Designing a minibinder for Sm D2

The target is the eukaryotic small nuclear ribonucleoprotein Sm D2.

Target sequence: MKSEVTIEENRDNPEDGPLGLLSECVKDNAQVLINCRNNRKILGRVKAFDRHCNLLLTGVREIWVEVVKDKKKKKKINKDRYISILFLRGDSVILILRNPK

Starting binder: SSEIYFSVVLLRGSAGGRRRIRFRFPRAPVYVVHPKKARENAEEIYKILSERLPDFDERLAEQVIEAMEDYFELVLNQ

Backbone model:
Amino acid sequence: MKSEVTIEENRDNPEDGPLGLLSECVKDNAQVLINCRNNRKILGRVKAFDRHCNLLLTGVREIWVEVVKDKKKKKKINKDRYISILFLRGDSVILILRNPK
Amino acid sequence: SSEIYFSVVLLRGSAGGRRRIRFRFPRAPVYVVHPKKARENAEEIYKILSERLPDFDERLAEQVIEAMEDYFELVLNQ
Repeated sequence: MKSEVTIEENRDNPEDGPLGLLSECVKDNAQVLINCRNNRKILGRVKAFDRHCNLLLTGVREIWVEVVKDKKKKKKINKDRYISILFLRGDSVILILRNPK
Repeated sequence: SSEIYFSVVLLRGSAGGRRRIRFRFPRAPVYVVHPKKARENAEEIYKILSERLPDFDERLAEQVIEAMEDYFELVLNQ
């Protein structure tokens, strides 16, 4: 049976906008996944934000891929690191994703 | 049955706007959330994005699908 993906459109208020998502994340202490323009993935919790979507994140796991040459082959290696507190400029963010349930 | 929702804020460059899109995935009692669920629905996700974003490109859609897969694996599959 095919899964069906739709969108929820029946709310047109400020809390359904982009900054509303961030407000919900702070309130719910929710984990978010953030794709950044520098090919970094950020998994963390939003502590604070501003109107420019600059973010203060806690409990951050930064994840990325490095390309390494090994005997004339190119090899992709997954890397990560933990960052207790991260300030992230809004202009470096491509997307922010959470499951709000 | 419960549904899985993803809220995605898409931040484009200085010329693009920010957009929040909620994707609903149906969840039957008998099926398990699987990391590839977003990929199985890629056509519908592409359609939704193309309708909501005036400067849509397929690279952005692929990033959204990959982010959903990553979220399933890193957060929900824990």

Every structure and every change in binding described here was computed, not measured.

Trial 1. When the binder's tyrosine 5 was changed to arginine, valine 9 to leucine and arginine 18 to leucine, it was predicted to bind better. Arg5 stayed against the target's Pro100 and added hydrogen bonds to Asn99 and the backbone of Lys101. Leu9, on the binder's first strand, kept its backbone pairing with the target's Ile96 and its contact with Pro18, while trading Leu21 for Leu22 and Ile96 as packing partners. In the following loop, Leu18 gave up a hydrogen bond to the target's His52 but gained one to Asn10 through its backbone and reached Leu19. Leucine plausibly suited this greasy patch, though no mutation could be credited alone. This design became the parent.

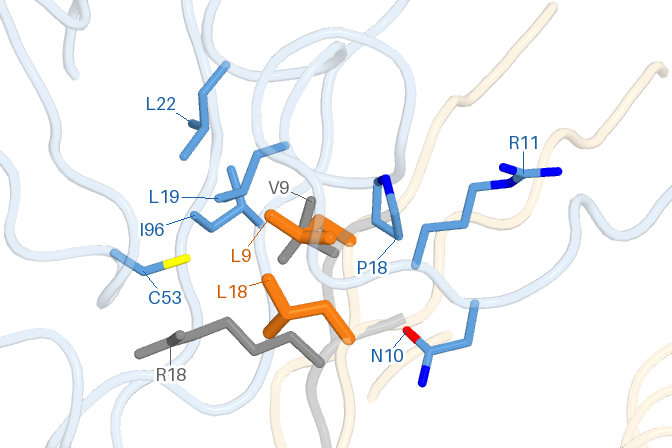
Valine 9 to leucine and arginine 18 to leucine near the target's Pro18, Leu19, Leu22, Cys53 and Ile96, with old side chains gray, new ones orange and target residues blue. Here and below, any dashes link polar atoms that lie close in one sampled model; the discussion ignores those that don't recur across predictions.

Trial 2. Bearing glycine 13 to glutamate and isoleucine 65 to valine, the binder was predicted to hold the target more strongly. Gly13, in a loop, had made no lasting contact, whereas Glu13 lay against the target's Arg37, a reasonable neighbor for an acid, although no salt bridge appeared. Position 65, in the second helix, had no steady partner either way. The binder also shifted: Arg5 gained a salt bridge with the target's Glu8, Ile21 reached His52, and Leu18 lost its packing. The gain may have owed something to this resettling. Both mutations were carried forward.

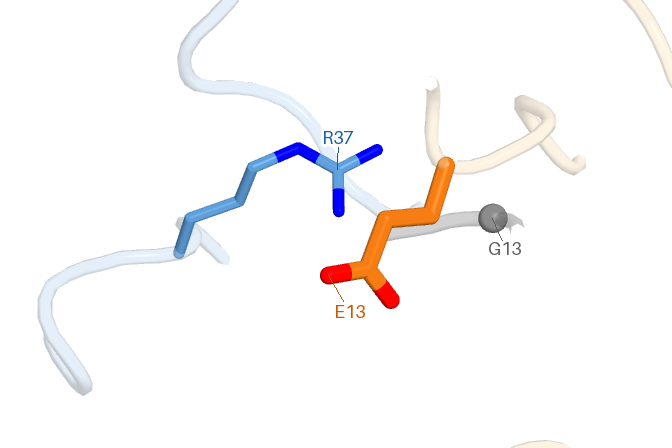
Glycine 13 to glutamate beside the target's Arg37, with the old binder laid onto the new pose.

Trial 3. With arginine 5 to leucine and phenylalanine 6 to leucine, engagement with the target likely faded. Leu5 still touched the target's Glu8 and Pro100, but a hydrocarbon side chain could not keep the salt bridge to Glu8 or the hydrogen bond to Lys101. Leu6 stayed on the target's Leu97 and added Asn99. The lost polar contacts were a plausible cause, though the binder also moved, taking Glu13 off the target's Arg37. The parent stayed.

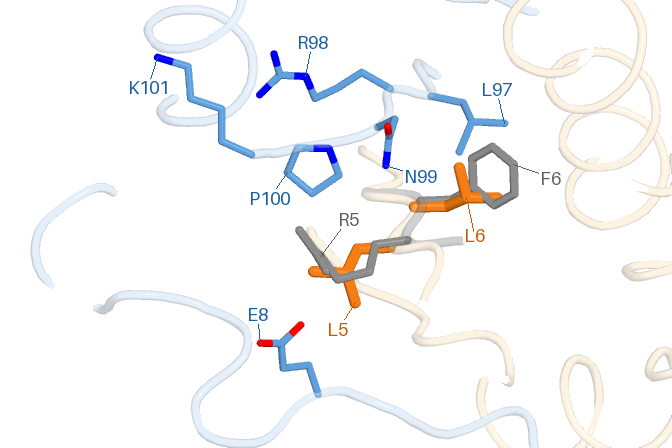
Arginine 5 to leucine and phenylalanine 6 to leucine near the target's Glu8, Leu97, Asn99, Pro100 and Lys101.

Trial 4. When we introduced lysine 37 to tyrosine, arginine 52 to leucine and valine 64 to tryptophan, what we saw was far looser predicted binding. The variant could not be placed reliably on the target. In the parent, Lys37 had formed a salt bridge with the target's Glu4, Arg52 had rested on Ile7, and Val64 had just grazed Leu95 and Leu97. Losing the charge pair or crowding the second helix with tryptophan could have been responsible. None of the mutations was kept.

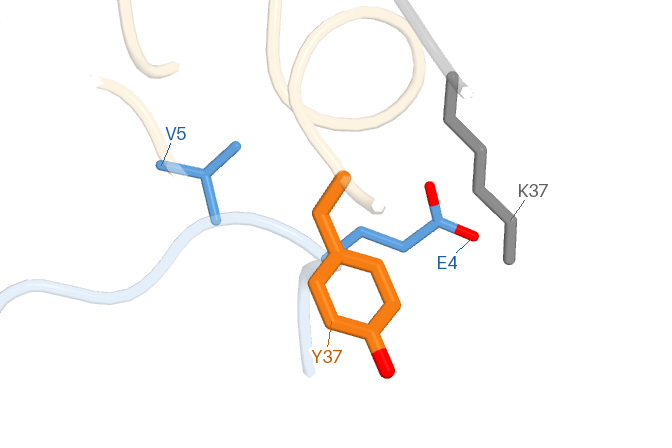
Lysine 37 to tyrosine near the target's Glu4 and Val5, with the variant laid onto the parent's pose.

Trial 5. Under lysine 37 to arginine and glutamate 40 to aspartate, predicted affinity went down sharply. Both swaps preserved charge, yet Arg37 lost the salt bridge to the target's Glu4 and only brushed Ser3. The shorter Asp40, in the first helix, no longer met Glu4 either. Removing that like-charge encounter might have been expected to help, but the binder shifted and Glu13 left the target's Arg37. Side-chain shape and reach seemed to matter alongside charge. The parent was retained.

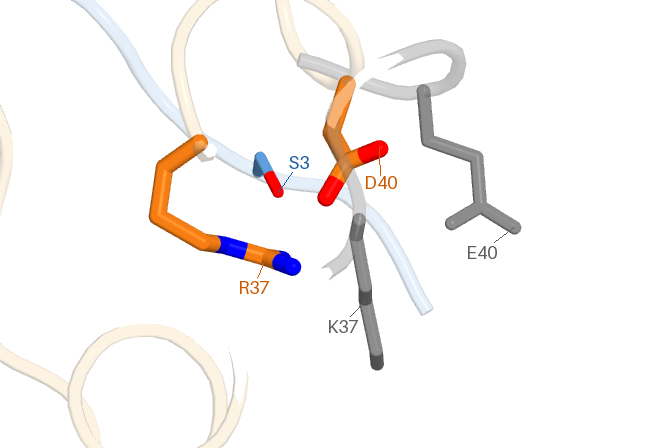
Lysine 37 to arginine and glutamate 40 to aspartate near the target's Ser3, with the old binder laid onto the new pose.

Trial 6. Once arginine 5 to glutamine was in the sequence, computed affinity was much lower. No convincing bound arrangement emerged, and because this mutation came alone, the loss could be assigned to position 5. Glutamine can form hydrogen bonds, but it is shorter and neutral, so it probably could not replace an arginine that linked the target's Glu8 to its tail at Pro100 and Lys101. Arg5 stayed.

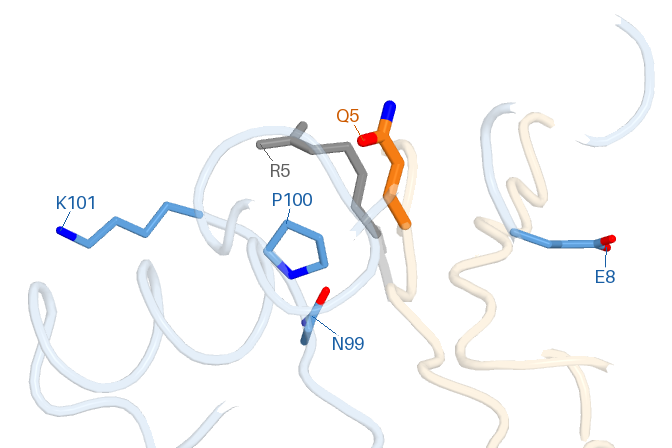
Arginine 5 to glutamine among the target's Glu8, Asn99, Pro100 and Lys101.

Trial 7. When arginine 27 was changed to alanine and valine 32 to isoleucine, the binder was predicted to bind far worse. From its loop, Arg27 had hydrogen-bonded to the backbone of the target's Asn10 and Asp12 and leaned on Pro14. Val32, in the second strand, had paired with the backbone of the target's Thr6 and touched Glu8. Neither replacement held a steady contact in the shifted complex, suggesting a weakened grip on the target's N-terminal stretch. Both were dropped.

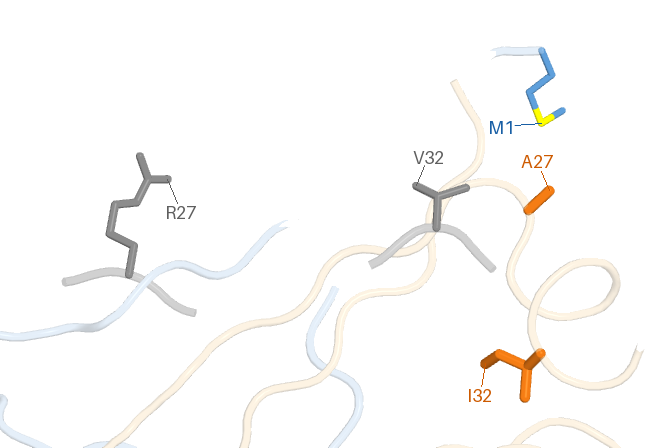
Arginine 27 to alanine and valine 32 to isoleucine near the target's Met1, with the old binder laid onto the new pose.

Trial 8. Bearing arginine 5 to lysine, leucine 9 to methionine and leucine 76 to asparagine, the binder was expected to bind much less strongly. There was no dependable model of the complex. Lysine kept the charge at position 5 but lacked arginine's broad hydrogen-bonding head. Methionine put a more flexible chain where Leu9 had fitted against the target's Pro18, Leu22 and Ile96, and asparagine replaced a leucine that had rested on Asn99. Any of these could have hurt, and the parent stood.

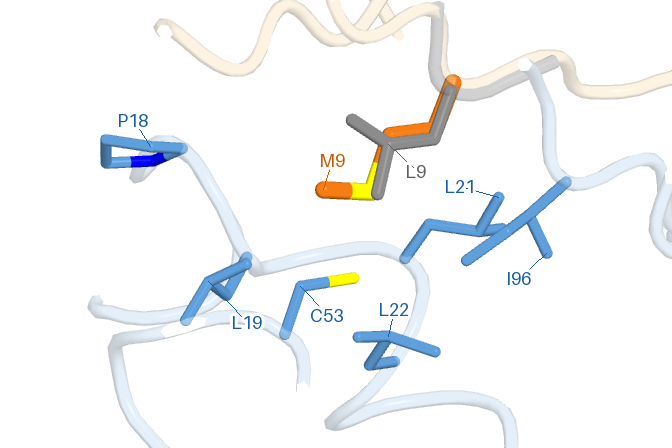
Leucine 9 to methionine among the target's Pro18, Leu19, Leu21, Leu22, Cys53 and Ile96.

Trial 9. With valine 8 to isoleucine, isoleucine 21 to serine and phenylalanine 23 to glutamine, engagement likely fell steeply. Ile8 touched the target's Leu97 just as valine had. In the binder's loop, however, Ser21 lost the target's His52, Gly90 and Asp91, and Gln23 lost Pro18 and Leu19. Replacing hydrophobic side chains with polar ones that found no partners was the likeliest explanation. The variant was set aside.

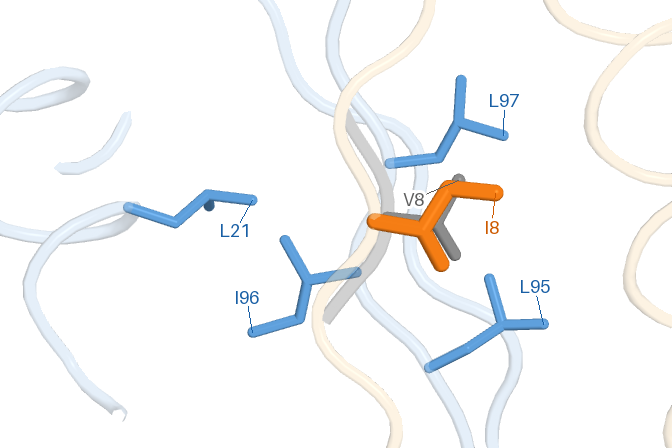
Valine 8 to isoleucine near the target's Leu21, Leu95, Ile96 and Leu97.

Trial 10. When we introduced arginine 27 to alanine by itself, the models showed far looser binding. Alanine's methyl group could neither reach the target's Pro14 nor donate hydrogen bonds to the backbone of Asn10 and Asp12. The binder moved, and Arg5 lost its salt bridge with the target's Glu8. This mutation was thus enough for a large loss without the Val32 change of trial 7, suggesting that Arg27 anchored the loop. The parent kept it.

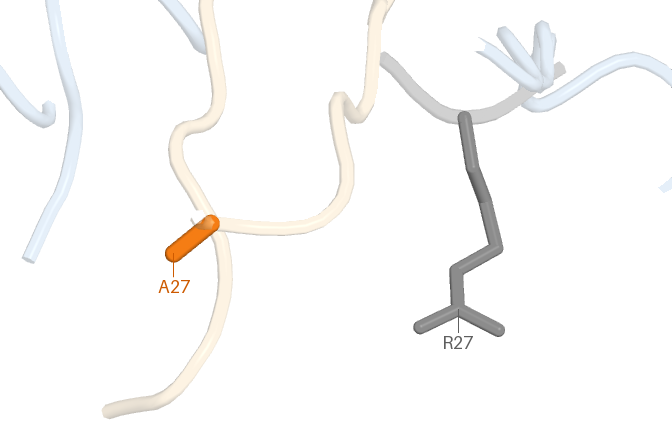
Arginine 27 to alanine, with the old binder laid onto the new pose and no target residue close enough to draw.

Trial 11. Under asparagine 41 to histidine and aspartate 70 to glutamate, computed affinity dropped a long way. His41, in the first helix, kept the target's Val5 and added Glu4, while Glu70, in the second, preserved the salt bridge with the target's Lys41. Some contacts slipped elsewhere, including the hydrogen bond from the binder's Ala28 to the target's Asn10, but they did not clearly explain so large a loss. Neither mutation was adopted.

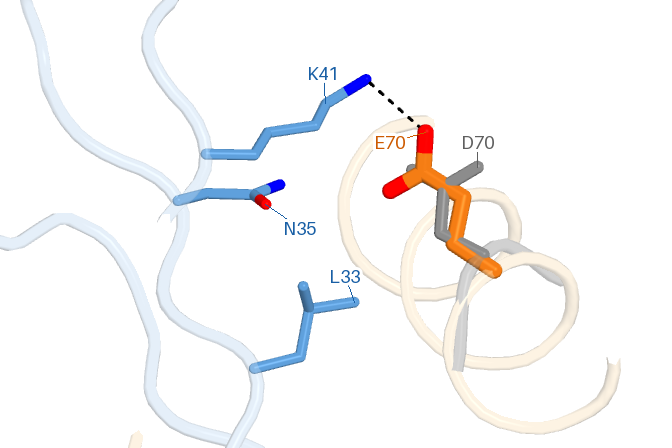
Aspartate 70 to glutamate near the target's Leu33, Asn35 and Lys41.

Trial 12. Once glutamate 62 to alanine was in the sequence, predicted affinity was higher. Neither residue made steady contact with the target from this spot in the second helix. Elsewhere, the binder's Glu40 no longer sat close to the target's like-charged Glu4, and Leu74 lost touch with Ile63. Alanine favors helices and the swap removed a negative charge, so the benefit may have been indirect, but the contacts did not settle it. This design became the parent.

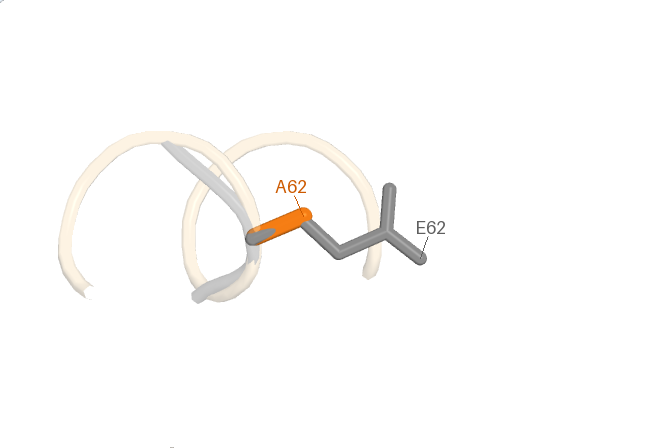
Glutamate 62 to alanine, with no target residue close enough to draw.

Trial 13. When phenylalanine 6 was changed to tyrosine, serine 7 to glycine and glutamine 63 to aspartate, the binder was predicted to bind much worse. Its position on the target became uncertain. Phe6 had lain on the target's Leu97, Ser7 had paired with the backbone of Arg98, and Gln63 had rested on Ile94. Glycine may have loosened the strand, while the other mutations brought a hydroxyl and a charge toward hydrophobic partners. The parent remained.

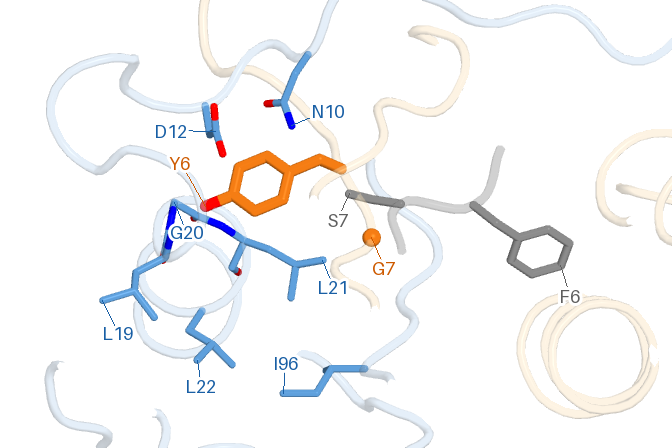
Serine 7 to glycine and phenylalanine 6 to tyrosine near the target's Asn10, Asp12, Leu21 and Ile96, with the variant laid onto the parent's pose.

Trial 14. Bearing leucine 60 to arginine and glutamine 63 to aspartate, the binder held the target far less strongly in the prediction. Arg60 reached the target's Ile94, which Leu60 had not, but the short Asp63 only skimmed Asn35, Ile94 and Leu95. The binder's Arg12 also lost its hydrogen bond to the target's Arg37. Charged groups may have been poorly suited to this hydrophobic strand, consistent with trial 13, though aspartate was never tested alone. Both mutations were discarded.

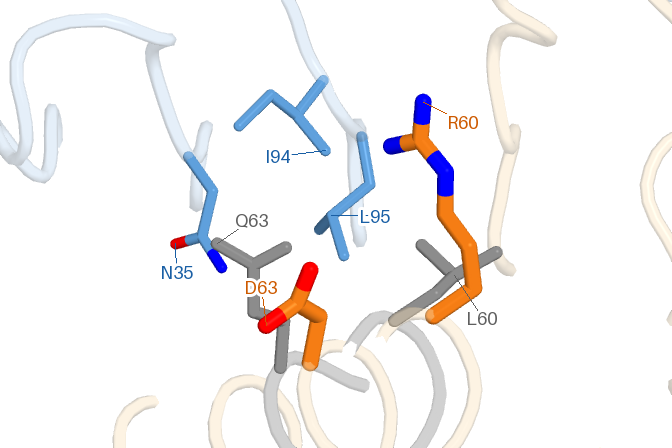
Glutamine 63 to aspartate and leucine 60 to arginine near the target's Asn35, Ile94 and Leu95.

Trial 15. With phenylalanine 6 to tyrosine and aspartate 57 to threonine, engagement likely weakened greatly. Tyr6 still lay on the target's Leu97, its hydroxyl gaining no bond there, and loop position 57 had no steady partner before or after. Farther away, the binder's Phe23 lost the target's Pro18 and Leu19. That may have contributed, but contacts at the mutated sites offered no explanation. The parent was unchanged.

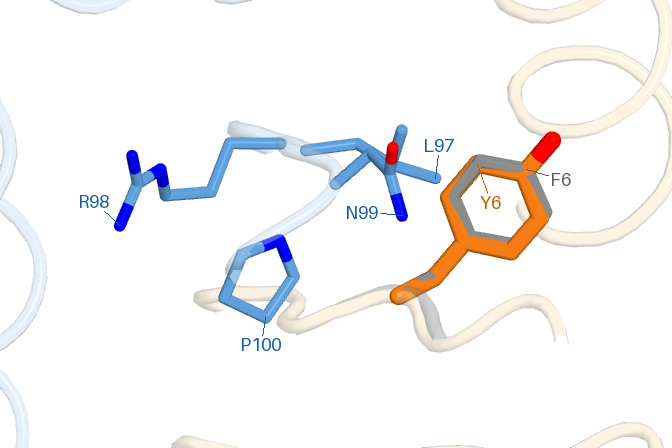
Phenylalanine 6 to tyrosine beside the target's Leu97, Arg98, Asn99 and Pro100.

Trial 16. When we introduced proline 26 to methionine, tyrosine 71 to phenylalanine and leucine 76 to glutamine, we saw much looser predicted binding. No trustworthy complex was found. Tyr71 had hydrogen-bonded to the backbone of the target's Gln31 while nestling among Val32, Leu33, Leu97 and Asn99, and phenylalanine lacked the hydroxyl for that bond. Leu76 had touched the target's Asn99. Pro26 had hardly met the target but may have stiffened its own loop. The causes could not be separated, and the parent stayed.

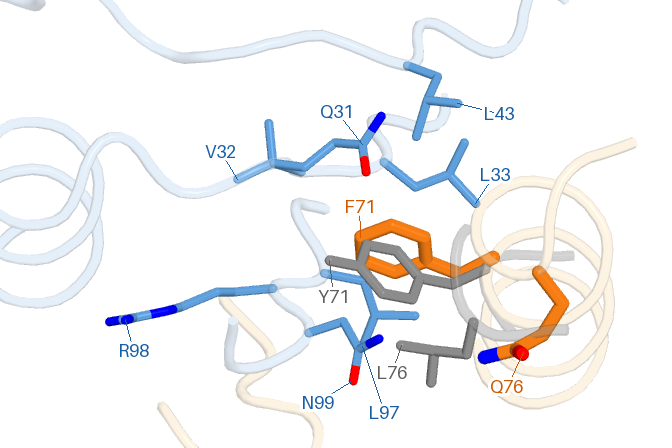
Tyrosine 71 to phenylalanine and leucine 76 to glutamine near the target's Gln31, Val32, Leu33, Leu97 and Asn99.

The best design was the one from trial 12, predicted to bind far better than the start and with a confidently modelled interface. It carried tyrosine 5 to arginine, valine 9 to leucine, glycine 13 to glutamate, arginine 18 to leucine, glutamate 62 to alanine and isoleucine 65 to valine.

Final binder: SSEIRFSVLLLRESAGGLRRIRFRFPRAPVYVVHPKKARENAEEIYKILSERLPDFDERLAAQVVEAMEDYFELVLNQ

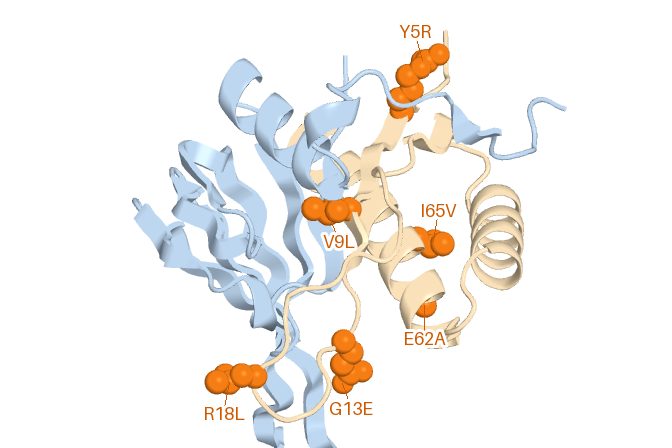
The whole final complex, with the target pale blue, the binder pale orange and side chains that differ from the start as orange spheres.

The predictions favored a binder that paired backbones with the target in two places: Ser7, Leu9 and Leu11 along the target's Ile94 to Arg98, and Val30 and Val32 along its Thr6 to Glu8. Hydrophobic side chains filled in around these strands, with Phe6, Val8 and Met68 on the target's Leu97, Leu9 and Phe23 on the patch around Pro18, and Ile21 against His52.

The clearest preferences, each backed by a lone mutation, were arginine at binder position 5, facing the target's Glu8, and at position 27, gripping Asn10 and Asp12. Alanine was preferred to glutamate at 62, away from the interface. With less certainty, the models favored lysine at 37 near the target's Glu4, glutamate at 13 beside Arg37, neutral glutamine at 63 over Ile94, aspartate at 70 opposite Lys41, and tyrosine at 71 bonded to Gln31.

The predictions argued against replacing either anchoring arginine and, more tentatively, against polar replacements at binder positions 21, 23 and 76, tyrosine at 6 and aspartate at 63. Even charge-preserving swaps accompanied large predicted losses, so this target appeared to favor the right length and shape as well as the right charge.